Side-chain swaps in a minibinder against a Burkholderiales Single Cache domain-containing protein

Target sequence: MKRTVLKLTAGLAFGLMFAGSAVAADSGTKPEAIALAKKAAAMYAAQGQEKTYAEINNKNGQFIDRDMYVFVLNTAGNVTAHGANHNLIGKPLLNLKDADGKLFAQELIAVIKSGKSGWVDYKWPNPVTKQIEAKTTYVEPAGDIGFAVGIYK

Starting binder, 84 residues: SEEQERERRAIRRLLRELRRMLEGGKVEPKTLLFQALNLLDSYEDVEAAAEEEEAEELEEIRREIEELFREIREALEREAREEQ

A model of the two together, with the target as the first chain:
């Protein structure tokens, strides 16, 4: 009892919390990416395209989490929703190369067409660090679209 | 704030990287366009959170971003002419 109360009043939590919170908060994991993509797909199945895309596009919404965001790609290679960058909505990715020359959208499309979830590796800016980093993106297929969430290495 | 300053430094770092890629000529202009769209989105988020005393620095960054987009657009136009 006395030890617990003393630790609650100590300044230790303030200093460690500030340092720890600043460092530990920035990185999504593979299980978290899968969960976020499945959450978007579940909302799509339950509430339809209009409501789901609006929530994906909401930068203060439930589909933005640290450096993770959801985007939607169709089998033609067009972005139909994007949590981090609204300037990408409606843009064709089919023949786009990443900074290393990889045609990454063709691999994303292949996962969607397979009907089975999977991961695709490419280079893309991290919305938190704002730097081009190695990204692995989980794709949850739903018919002719996929809900995609990436994590950064 | 310290967070806002860190974000401005990160934006300037990406801006410098994209300029190096453009000058080097080895990365396709279309790839640079999409990376510049990500840079623009990051700038817009930082601008929305900024205080008045940061306005001059942000205006300078905005002008540099606009110049980058102009240069990328010119590179895309050159590429299109060469494909004729």
């Amino acid at each position: 009892m006395k030890r617990t109360v003393l630790k609650l009043t100590a300044g230790l939590a303030f200093g460690l919390m500030f340092a720890g919170s600043a460092v530990a908060a920035d990185s999504g994991t593979k299980p978290e990416a899968i969960a976020l993509a499945k959450k978007a797909a579940a909302m799509y199945a339950a509430q339809g395209q209009e409501k789901t895309y609006a929530e994906i596009n909401n930068k203060n919404g439930q589909f933005i989490d640290r450096d993770m965001y959801v985007f939607v790609l169709n089998t033609a290679g067009n972005v139909t929703a994007h949590g981090a960058n609204h300037n990408l909505i409606g843009k064709p990715l089919l023949n786009l190369k990443d900074a290393d020359g990889k045609l990454f959208a063709q691999e994303l499309i292949a996962v969607i067409k397979s009907g089975k979830s999977g991961w695709v590796d490419y280079k893309w800016p991290n919305p938190v660090t704002k730097q081009i980093e190695a990204k692995t993106t989980y794709v949850e297929p739903a018919g002719d679209i996929g809900f995609a969430v990436g994590i950064y290495k | 704030s310290e967070e806002q300053e860190r974000e401005r430094r990160a934006i300037r770092r990406l801006l410098r990287e994209l300029r190096r890629m453009l000058e080097g000529g080895k990365v396709e202009p279309k790839t640079l366009l999409f990376q510049a769209l990500n840079l623009l989105d990051s700038y817009e988020d930082v601008e929305a959170a900024a205080e008045e005393e940061e306005a001059e620095e942000l205006e300078e960054i905005r002008r540099e971003i606009e110049e980058l987009f102009r240069e990328i657009r010119e590179a895309l136009e050159r590429e299109a002419r060469e494909e004729q």

The site on the target combined nonpolar side chains (Leu88, Leu93, Leu96, Trp124, Pro125, Ile132) with polar and charged ones (Lys59, Asn85, Asn87, Lys97, Lys130, Gln131). The binder met it with helices 1 and 2 and the loop between them. All structures and effects here came from computation, and none was confirmed by experiment. Each mutant was made from, and compared with, the best design so far, called the template. Swaps always refer to binder residues.

The first mutant combined p.Asn38His and p.Val46Asp in helix 2. Asn38 had hydrogen-bonded to the target's Asn85 and rested on Trp124 and Pro125, while Val46 grazed Lys130. Upon these swaps, the complex was predicted to form far less readily. His38 kept the same neighbours but bonded to Trp124 instead, and Asp46 made no steady contact. Losing the Asn85 bond may have mattered, though the contacts hardly explained so large a drop.

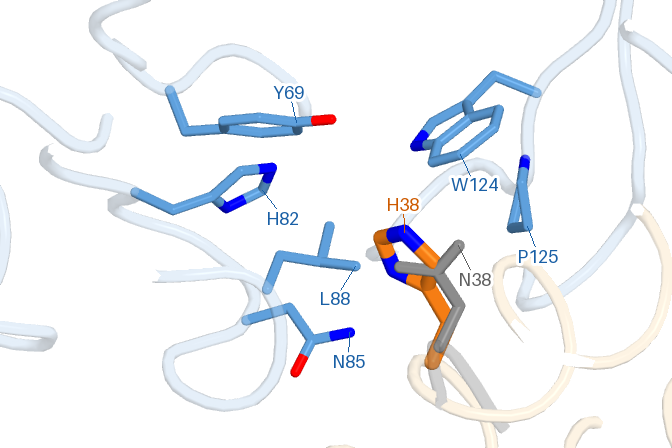
The p.Asn38His swap beside the target's Asn85, Trp124 and Pro125, with the old side chain gray, the new one orange and target residues blue. These views use one predicted model apiece and draw its polar contacts as dashes; the text follows the consensus of the predictions, so the two can differ.

The swaps p.Leu14His (helix 1), p.Val27Trp (loop) and p.Gln35Val (helix 2) came next. Leu14 and Gln35 had both touched the target's Ile132, Gln35 also met Pro125, and Val27 brushed Ala99. Predicted binding afterwards was much weaker. Val35 kept its partners and Trp27 reached the target's Asp98, Ala99 and Ile132, but His14 left Ile132 for Lys130. Helix 1 also lost contacts with Gln131, suggesting that it had shifted.

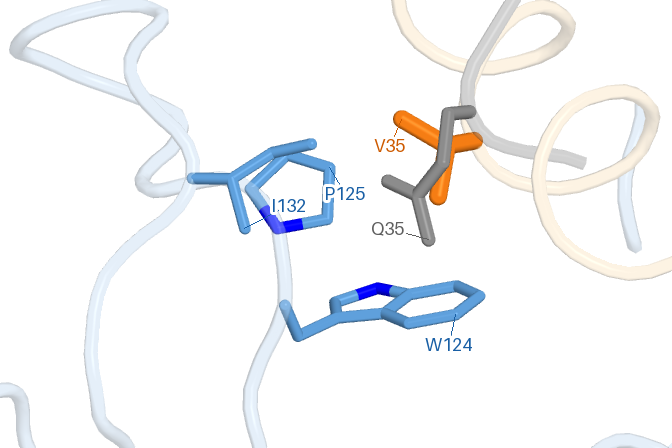
The p.Gln35Val swap near the target's Trp124, Pro125 and Ile132.

Another mutant carried p.Ile11Gln, p.Phe34Gln and p.Asn38Ser. Ile11 in helix 1 had leaned on the target's Lys130, Phe34 in helix 2 had covered Leu88, Lys91, Leu93 and Leu96, and Asn38 had bonded to Asn85. The binder bearing these swaps fell far short of the template in predicted binding. It had no reliable pose, plausibly because polar glutamine could not replace a ring on a leucine-rich patch.

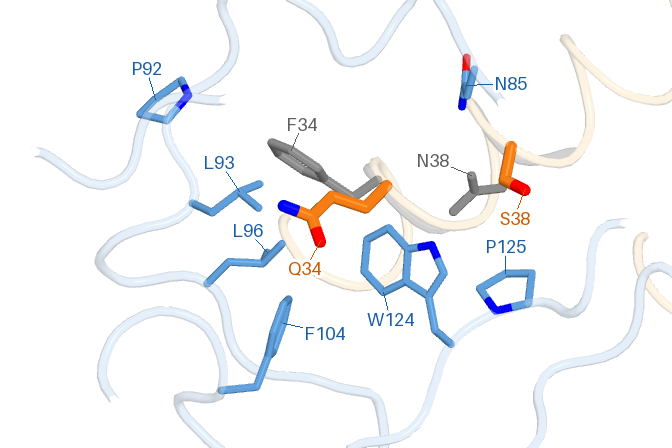
The p.Phe34Gln and p.Asn38Ser swaps, laid onto the template's pose, by the target's Asn85, Leu93, Leu96 and Trp124.

Then p.Phe34Ile was paired with p.Asp41Asn, altering the ring on the leucine patch and a helix 2 salt bridge to the target's Lys59. This variant showed poorer predicted binding. Asn41 hydrogen-bonded to the target's Lys59 and Ala84 backbone, while Ile34 reached only Lys91 and Leu96. Isoleucine was probably too short to span the patch.

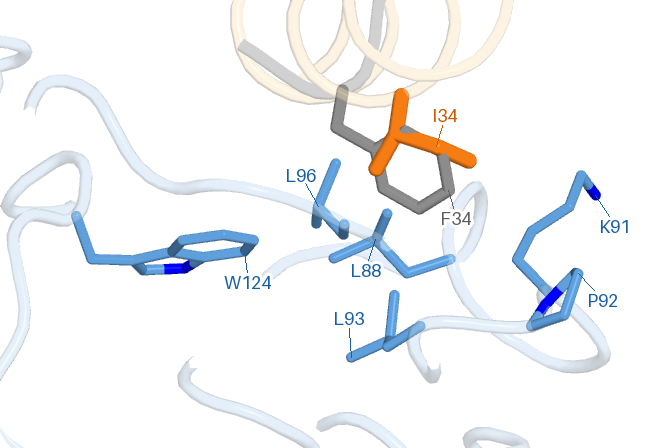
The p.Phe34Ile swap among the target's Leu88, Lys91, Leu93 and Leu96.

In helix 1, p.Leu14Arg and p.Glu17Ser replaced a contact with the target's Ile132 and a marginal one with Gln131. Benchmarked against the template, the mutant ranked far lower for predicted binding. Its placement was uncertain; a charge against nonpolar Ile132 was a likely cost.

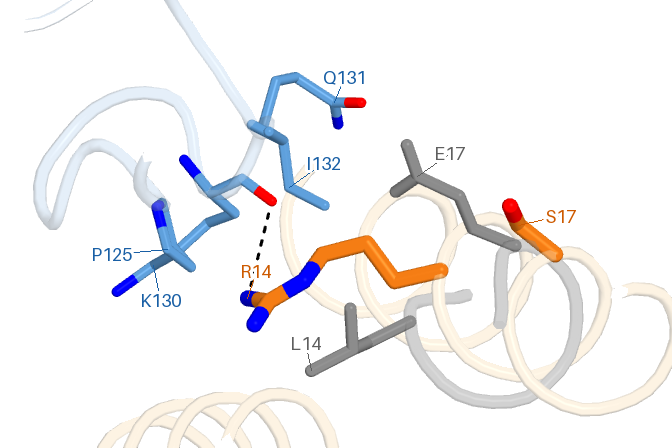
The p.Leu14Arg and p.Glu17Ser swaps near the target's Lys130, Gln131 and Ile132.

In helix 2, p.Lys30Arg accompanied p.Asn38Trp. Lys30 had lain on the target's Leu96, and Asn38 among Asn85, Trp124 and Pro125. With these in place, the binder was predicted to outperform the template, and it became the new one. Arg30 still lay on Leu96. Trp38 gave up the hydrogen bond but added the target's Tyr69, His82, Ala84, Leu88 and Pro127 to its neighbours. The indole apparently filled a partly aromatic hollow, although neither swap was tried alone.

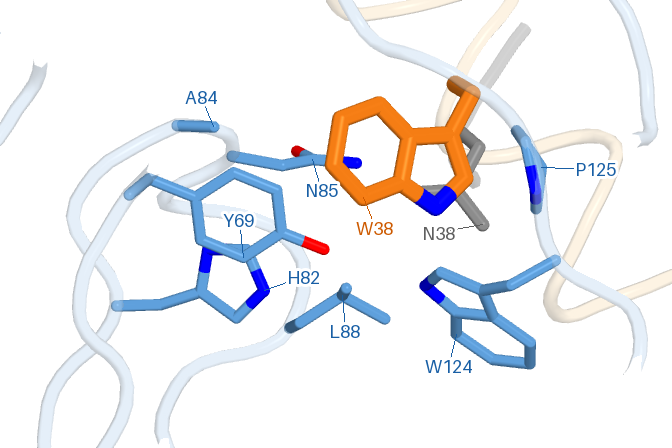
The p.Asn38Trp swap amid the target's Tyr69, His82, Leu88, Trp124 and Pro125.

The next mutant joined p.Ala10Tyr, p.Leu37Met and p.Leu40Ala. Ala10 in helix 1 had sat against the target's Lys130 and bonded through its backbone to Gln131. In helix 2, Leu37 had met Asn85 and Asn87, and Leu40 had skimmed Asn87. Upon these swaps, the modelled complex formed much less readily. No dependable pose emerged, leaving the cause unresolved.

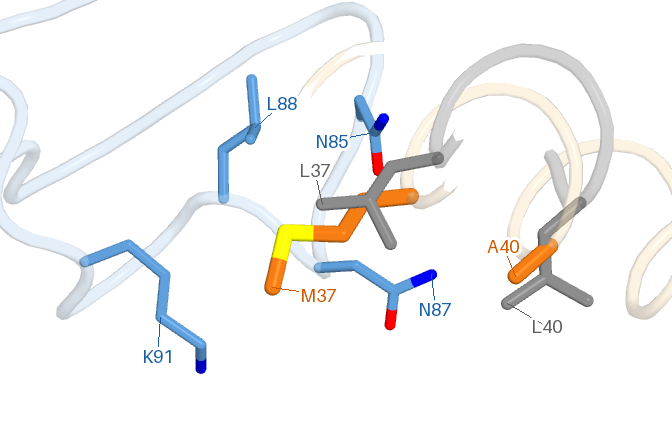
The p.Leu37Met and p.Leu40Ala swaps by the target's Asn85, Asn87 and Leu88.

Near the start of helix 1, p.Glu3Lys and p.Arg6Ser changed residues whose only contact was Glu3 grazing the target's Lys2. Predicted binding afterwards was about the same, and the template was kept. Neither new residue steadily touched the target, as suited positions outside the interface.

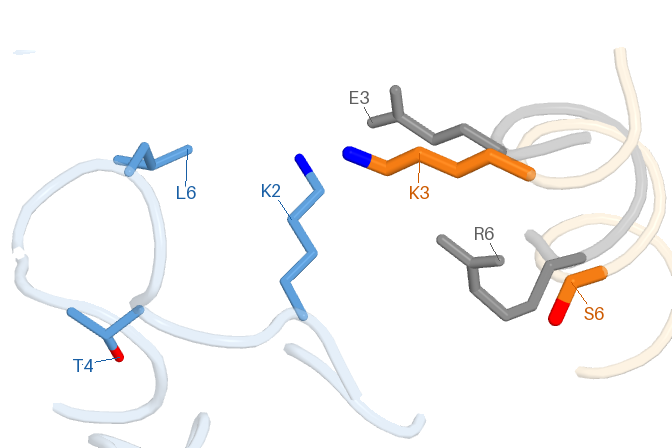
The p.Glu3Lys and p.Arg6Ser swaps with the target's Lys2, Thr4 and Leu6.

The swaps p.Arg6Val, p.Glu17Asp and p.Glu28Gln followed. Arg6 had been free, Glu17 had brushed the target's Gln131 and Ile132, and Glu28 in the loop had formed a salt bridge with Lys97. The binder bearing them was predicted to underperform the template badly. Val6 stayed free and Asp17 remained marginal. Gln28 bonded to the Lys97 backbone but lacked the charge pairing, perhaps the main loss.

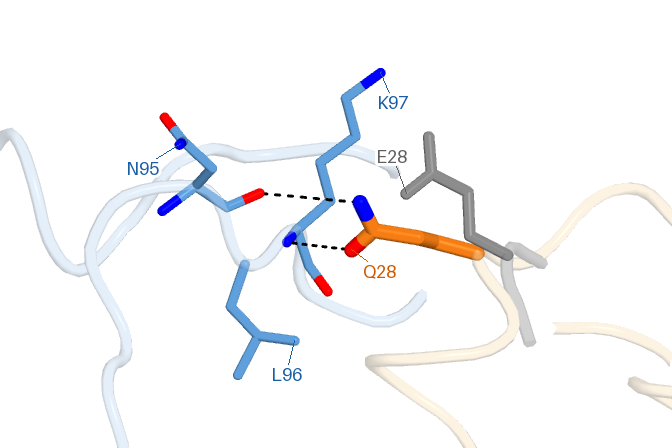
The p.Glu28Gln swap beside the target's Asn95, Leu96 and Lys97.

With p.Ala10Asp and p.Leu14Glu, two acids replaced residues lying against the target's Lys130 and Ile132. The variant showed far poorer predicted binding. It could not be placed with confidence, and the nearby lysine presumably failed to offset a carboxylate facing Ile132.

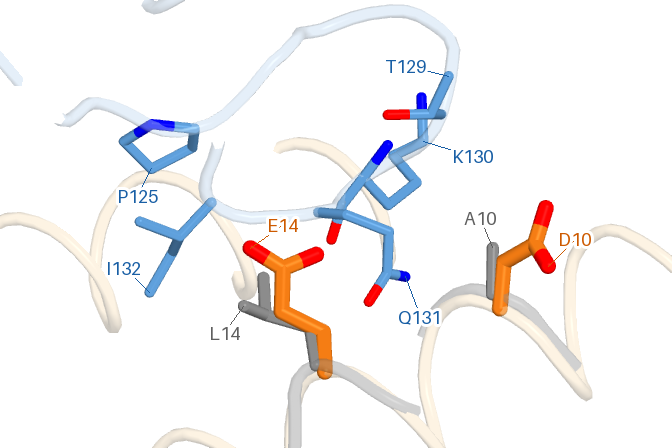
The p.Ala10Asp and p.Leu14Glu swaps, laid onto the template's pose, near the target's Lys130, Gln131 and Ile132.

Three aromatics entered through p.Leu14Trp, p.Thr31Trp and p.Asp45Tyr. Leu14 had touched the target's Ile132. In helix 2, Thr31 had bonded to the Lys97 backbone and touched Asp98, while Asp45 grazed Lys59. Against the template, this mutant ranked much lower for computed binding. Its pose was unresolved; tryptophan may have crowded the close approach at position 31.

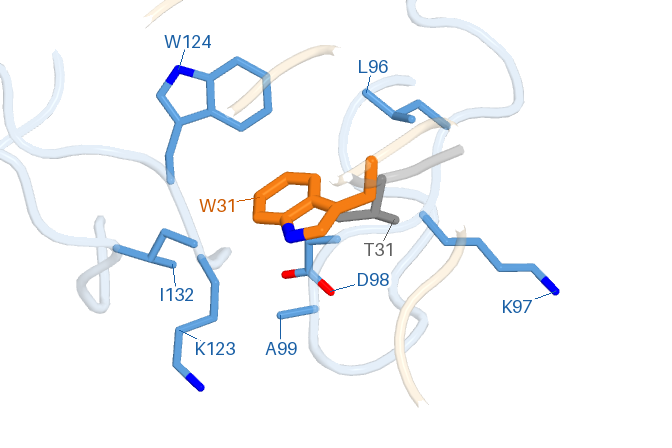
The p.Thr31Trp swap by the target's Lys97, Asp98 and Ala99.

Helix 1 then received p.Glu3Gly, p.Gln4Tyr and p.Arg13Tyr. Glu3 and Arg13 had only skimmed the target's Lys2 and Gln131, and Gln4 had no steady partner. With these in place, the binder trailed the template in predicted binding. Tyr13 settled on Gln131, and positions 3 and 4 stayed clear of the target. The contacts did not explain the decline, though glycine can loosen a helix.

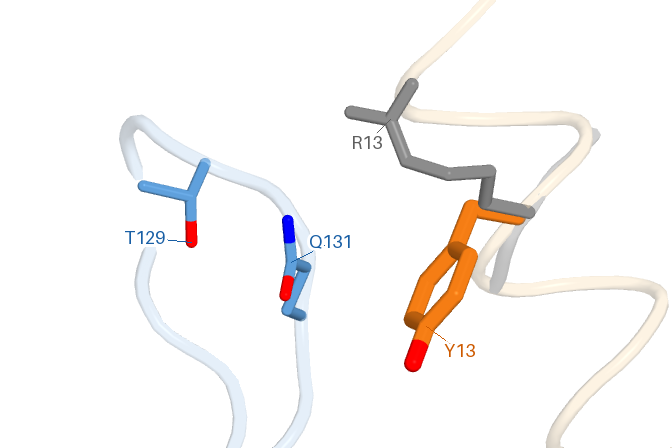
The p.Arg13Tyr swap next to the target's Thr129 and Gln131.

Another pair was p.Gln35Asn and p.Asp41Asn. Gln35 had rested on the target's Pro125 and Ile132, and Asp41 had paired with Lys59 and touched Asn85. Upon these swaps, the complex was predicted to form more readily, and both were carried forward. Asn35 kept its partners, and the binder's Met21 gained contact with Ile132. Asn41 again bonded to the target's Lys59 and Ala84 backbone; unlike aspartate, its amide can both accept and donate. Its reappearance here pointed to Ile34 as the likelier liability earlier.

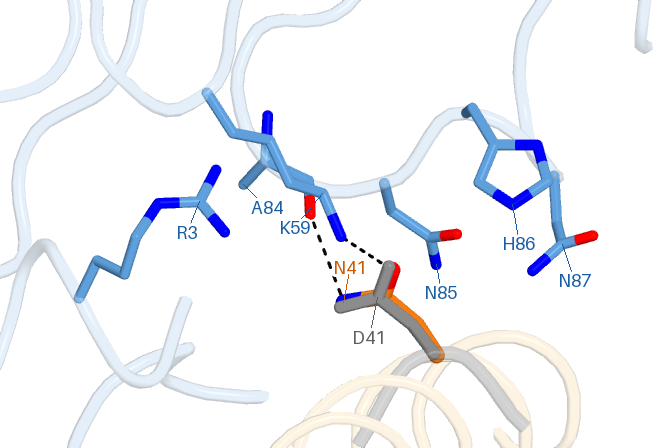
The p.Asp41Asn swap by the target's Lys59, Ala84 and Asn85.

Next came p.Ala10Lys, p.Leu14Phe and p.Asn35Phe, at residues touching the target's Lys130, Gln131, Ile132 and Pro125. Predicted binding afterwards was stronger, and this mutant became the template. Lys10 bonded to the target's Val128 backbone. Phe14 spanned Pro125, Lys130 and Ile132, while Phe35 covered Ala99, Trp124, Pro125 and Ile132. The two rings probably buried more of this nonpolar surface, but the credit could not be divided among the three swaps.

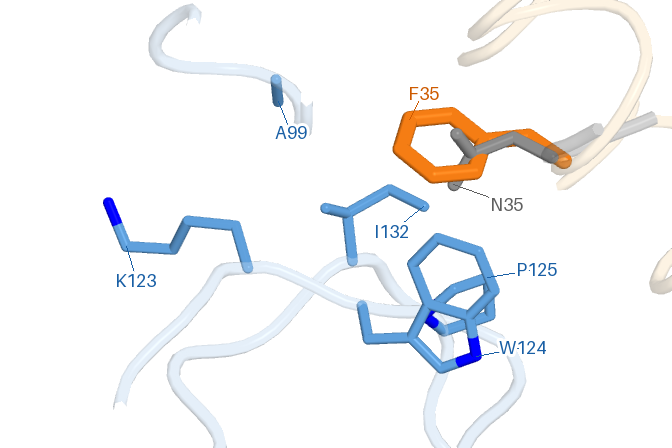
The p.Asn35Phe swap against the target's Ala99, Trp124, Pro125 and Ile132.

The swaps p.Lys10Asp, p.Phe35Lys and p.Leu40Ala replaced the bond to the target's Val128, the ring beside Trp124 and a faint contact with Asn87. The binder bearing them fell far below the template in predicted binding. No convincing pose was found. Aspartate could not donate lysine's hydrogen bond, and a charge at position 35 likely suited its nonpolar surroundings poorly.

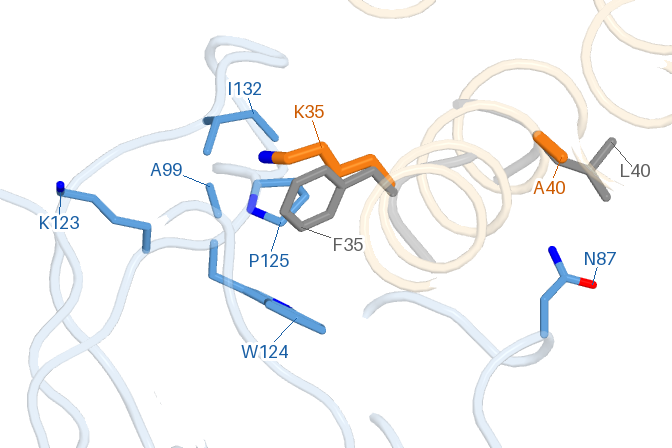
The p.Phe35Lys and p.Leu40Ala swaps, laid onto the template's pose, near the target's Asn87, Trp124, Pro125 and Ile132.

Then p.Arg30Glu was combined with p.Phe34Ile. In this template, Arg30 had bonded to the target's Pro92 backbone and lain on Leu96, and Phe34 had also reached Trp124 beyond its leucine patch. The variant showed much poorer predicted binding. Glu30 lost the bond and scarcely reached Leu96, while Ile34 lost the target's Lys91 and Leu93. Both shorter side chains seemed to leave surface uncovered.

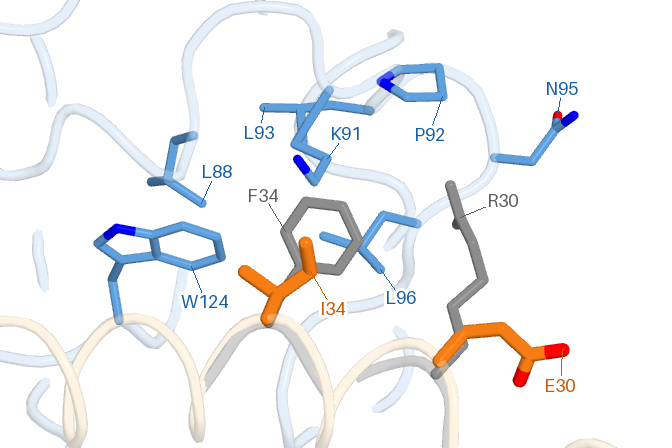
The p.Phe34Ile and p.Arg30Glu swaps by the target's Lys91, Pro92, Leu93 and Leu96.

A further mutant carried p.Phe14Trp, p.Arg30Trp and p.Asn41Val. Phe14 had touched the target's Pro125, Lys130 and Ile132, Arg30 had bonded to Pro92, and Asn41 to Lys59 and Ala84. Benchmarked against the template, it ranked far lower for predicted binding. Trp14 lost Ile132, Trp30 and Val41 lost those hydrogen bonds, and the binder's Trp38 no longer met the target's Trp124. The added nonpolar surface apparently did not repay these losses.

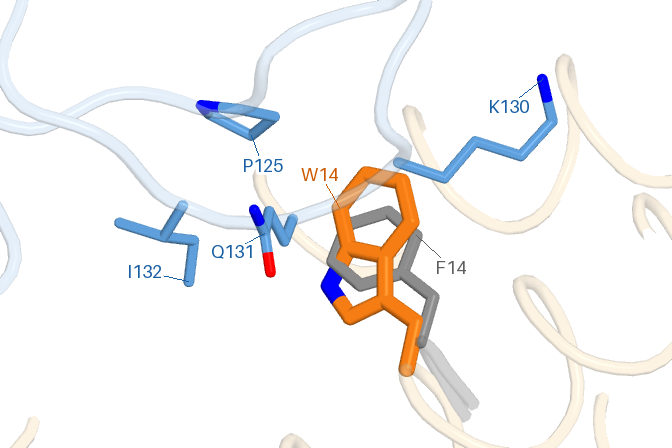
The p.Phe14Trp swap near the target's Pro125, Lys130 and Ile132.

The best design carried p.Ala10Lys, p.Leu14Phe, p.Lys30Arg, p.Gln35Phe, p.Asn38Trp and p.Asp41Asn. It had a confidently modelled interface and far better predicted binding than the start.

Final binder: SEEQERERRKIRRFLRELRRMLEGGKVEPRTLLFFALWLLNSYEDVEAAAEEEEAEELEEIRREIEELFREIREALEREAREEQ

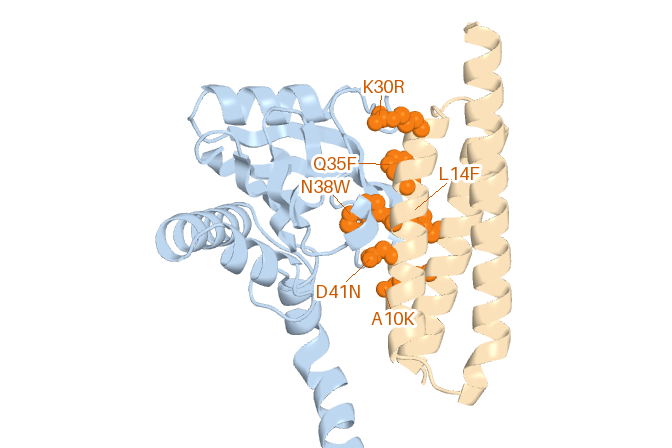
The final complex, with the target pale blue, the binder pale orange and side chains differing from the start as orange spheres.

Since swaps came in groups, the preferences at single positions remained inferences. The predictions favored an aromatic centre on the binder: Trp38 in the hollow by the target's Tyr69, His82 and Trp124, Phe34 across its leucine patch, and Phe14 and Phe35 over its Pro125 and Ile132. Around this they favored hydrogen-bond donors facing the target's backbone (binder Lys10, Arg30, Thr31 and Asn41) and an acid at position 28 for the target's Lys97. They disfavored mutants with a charge at 14 or 35, aspartate at 10, a smaller residue at 34, tryptophan at 14, 30 or 31, or valine at 41.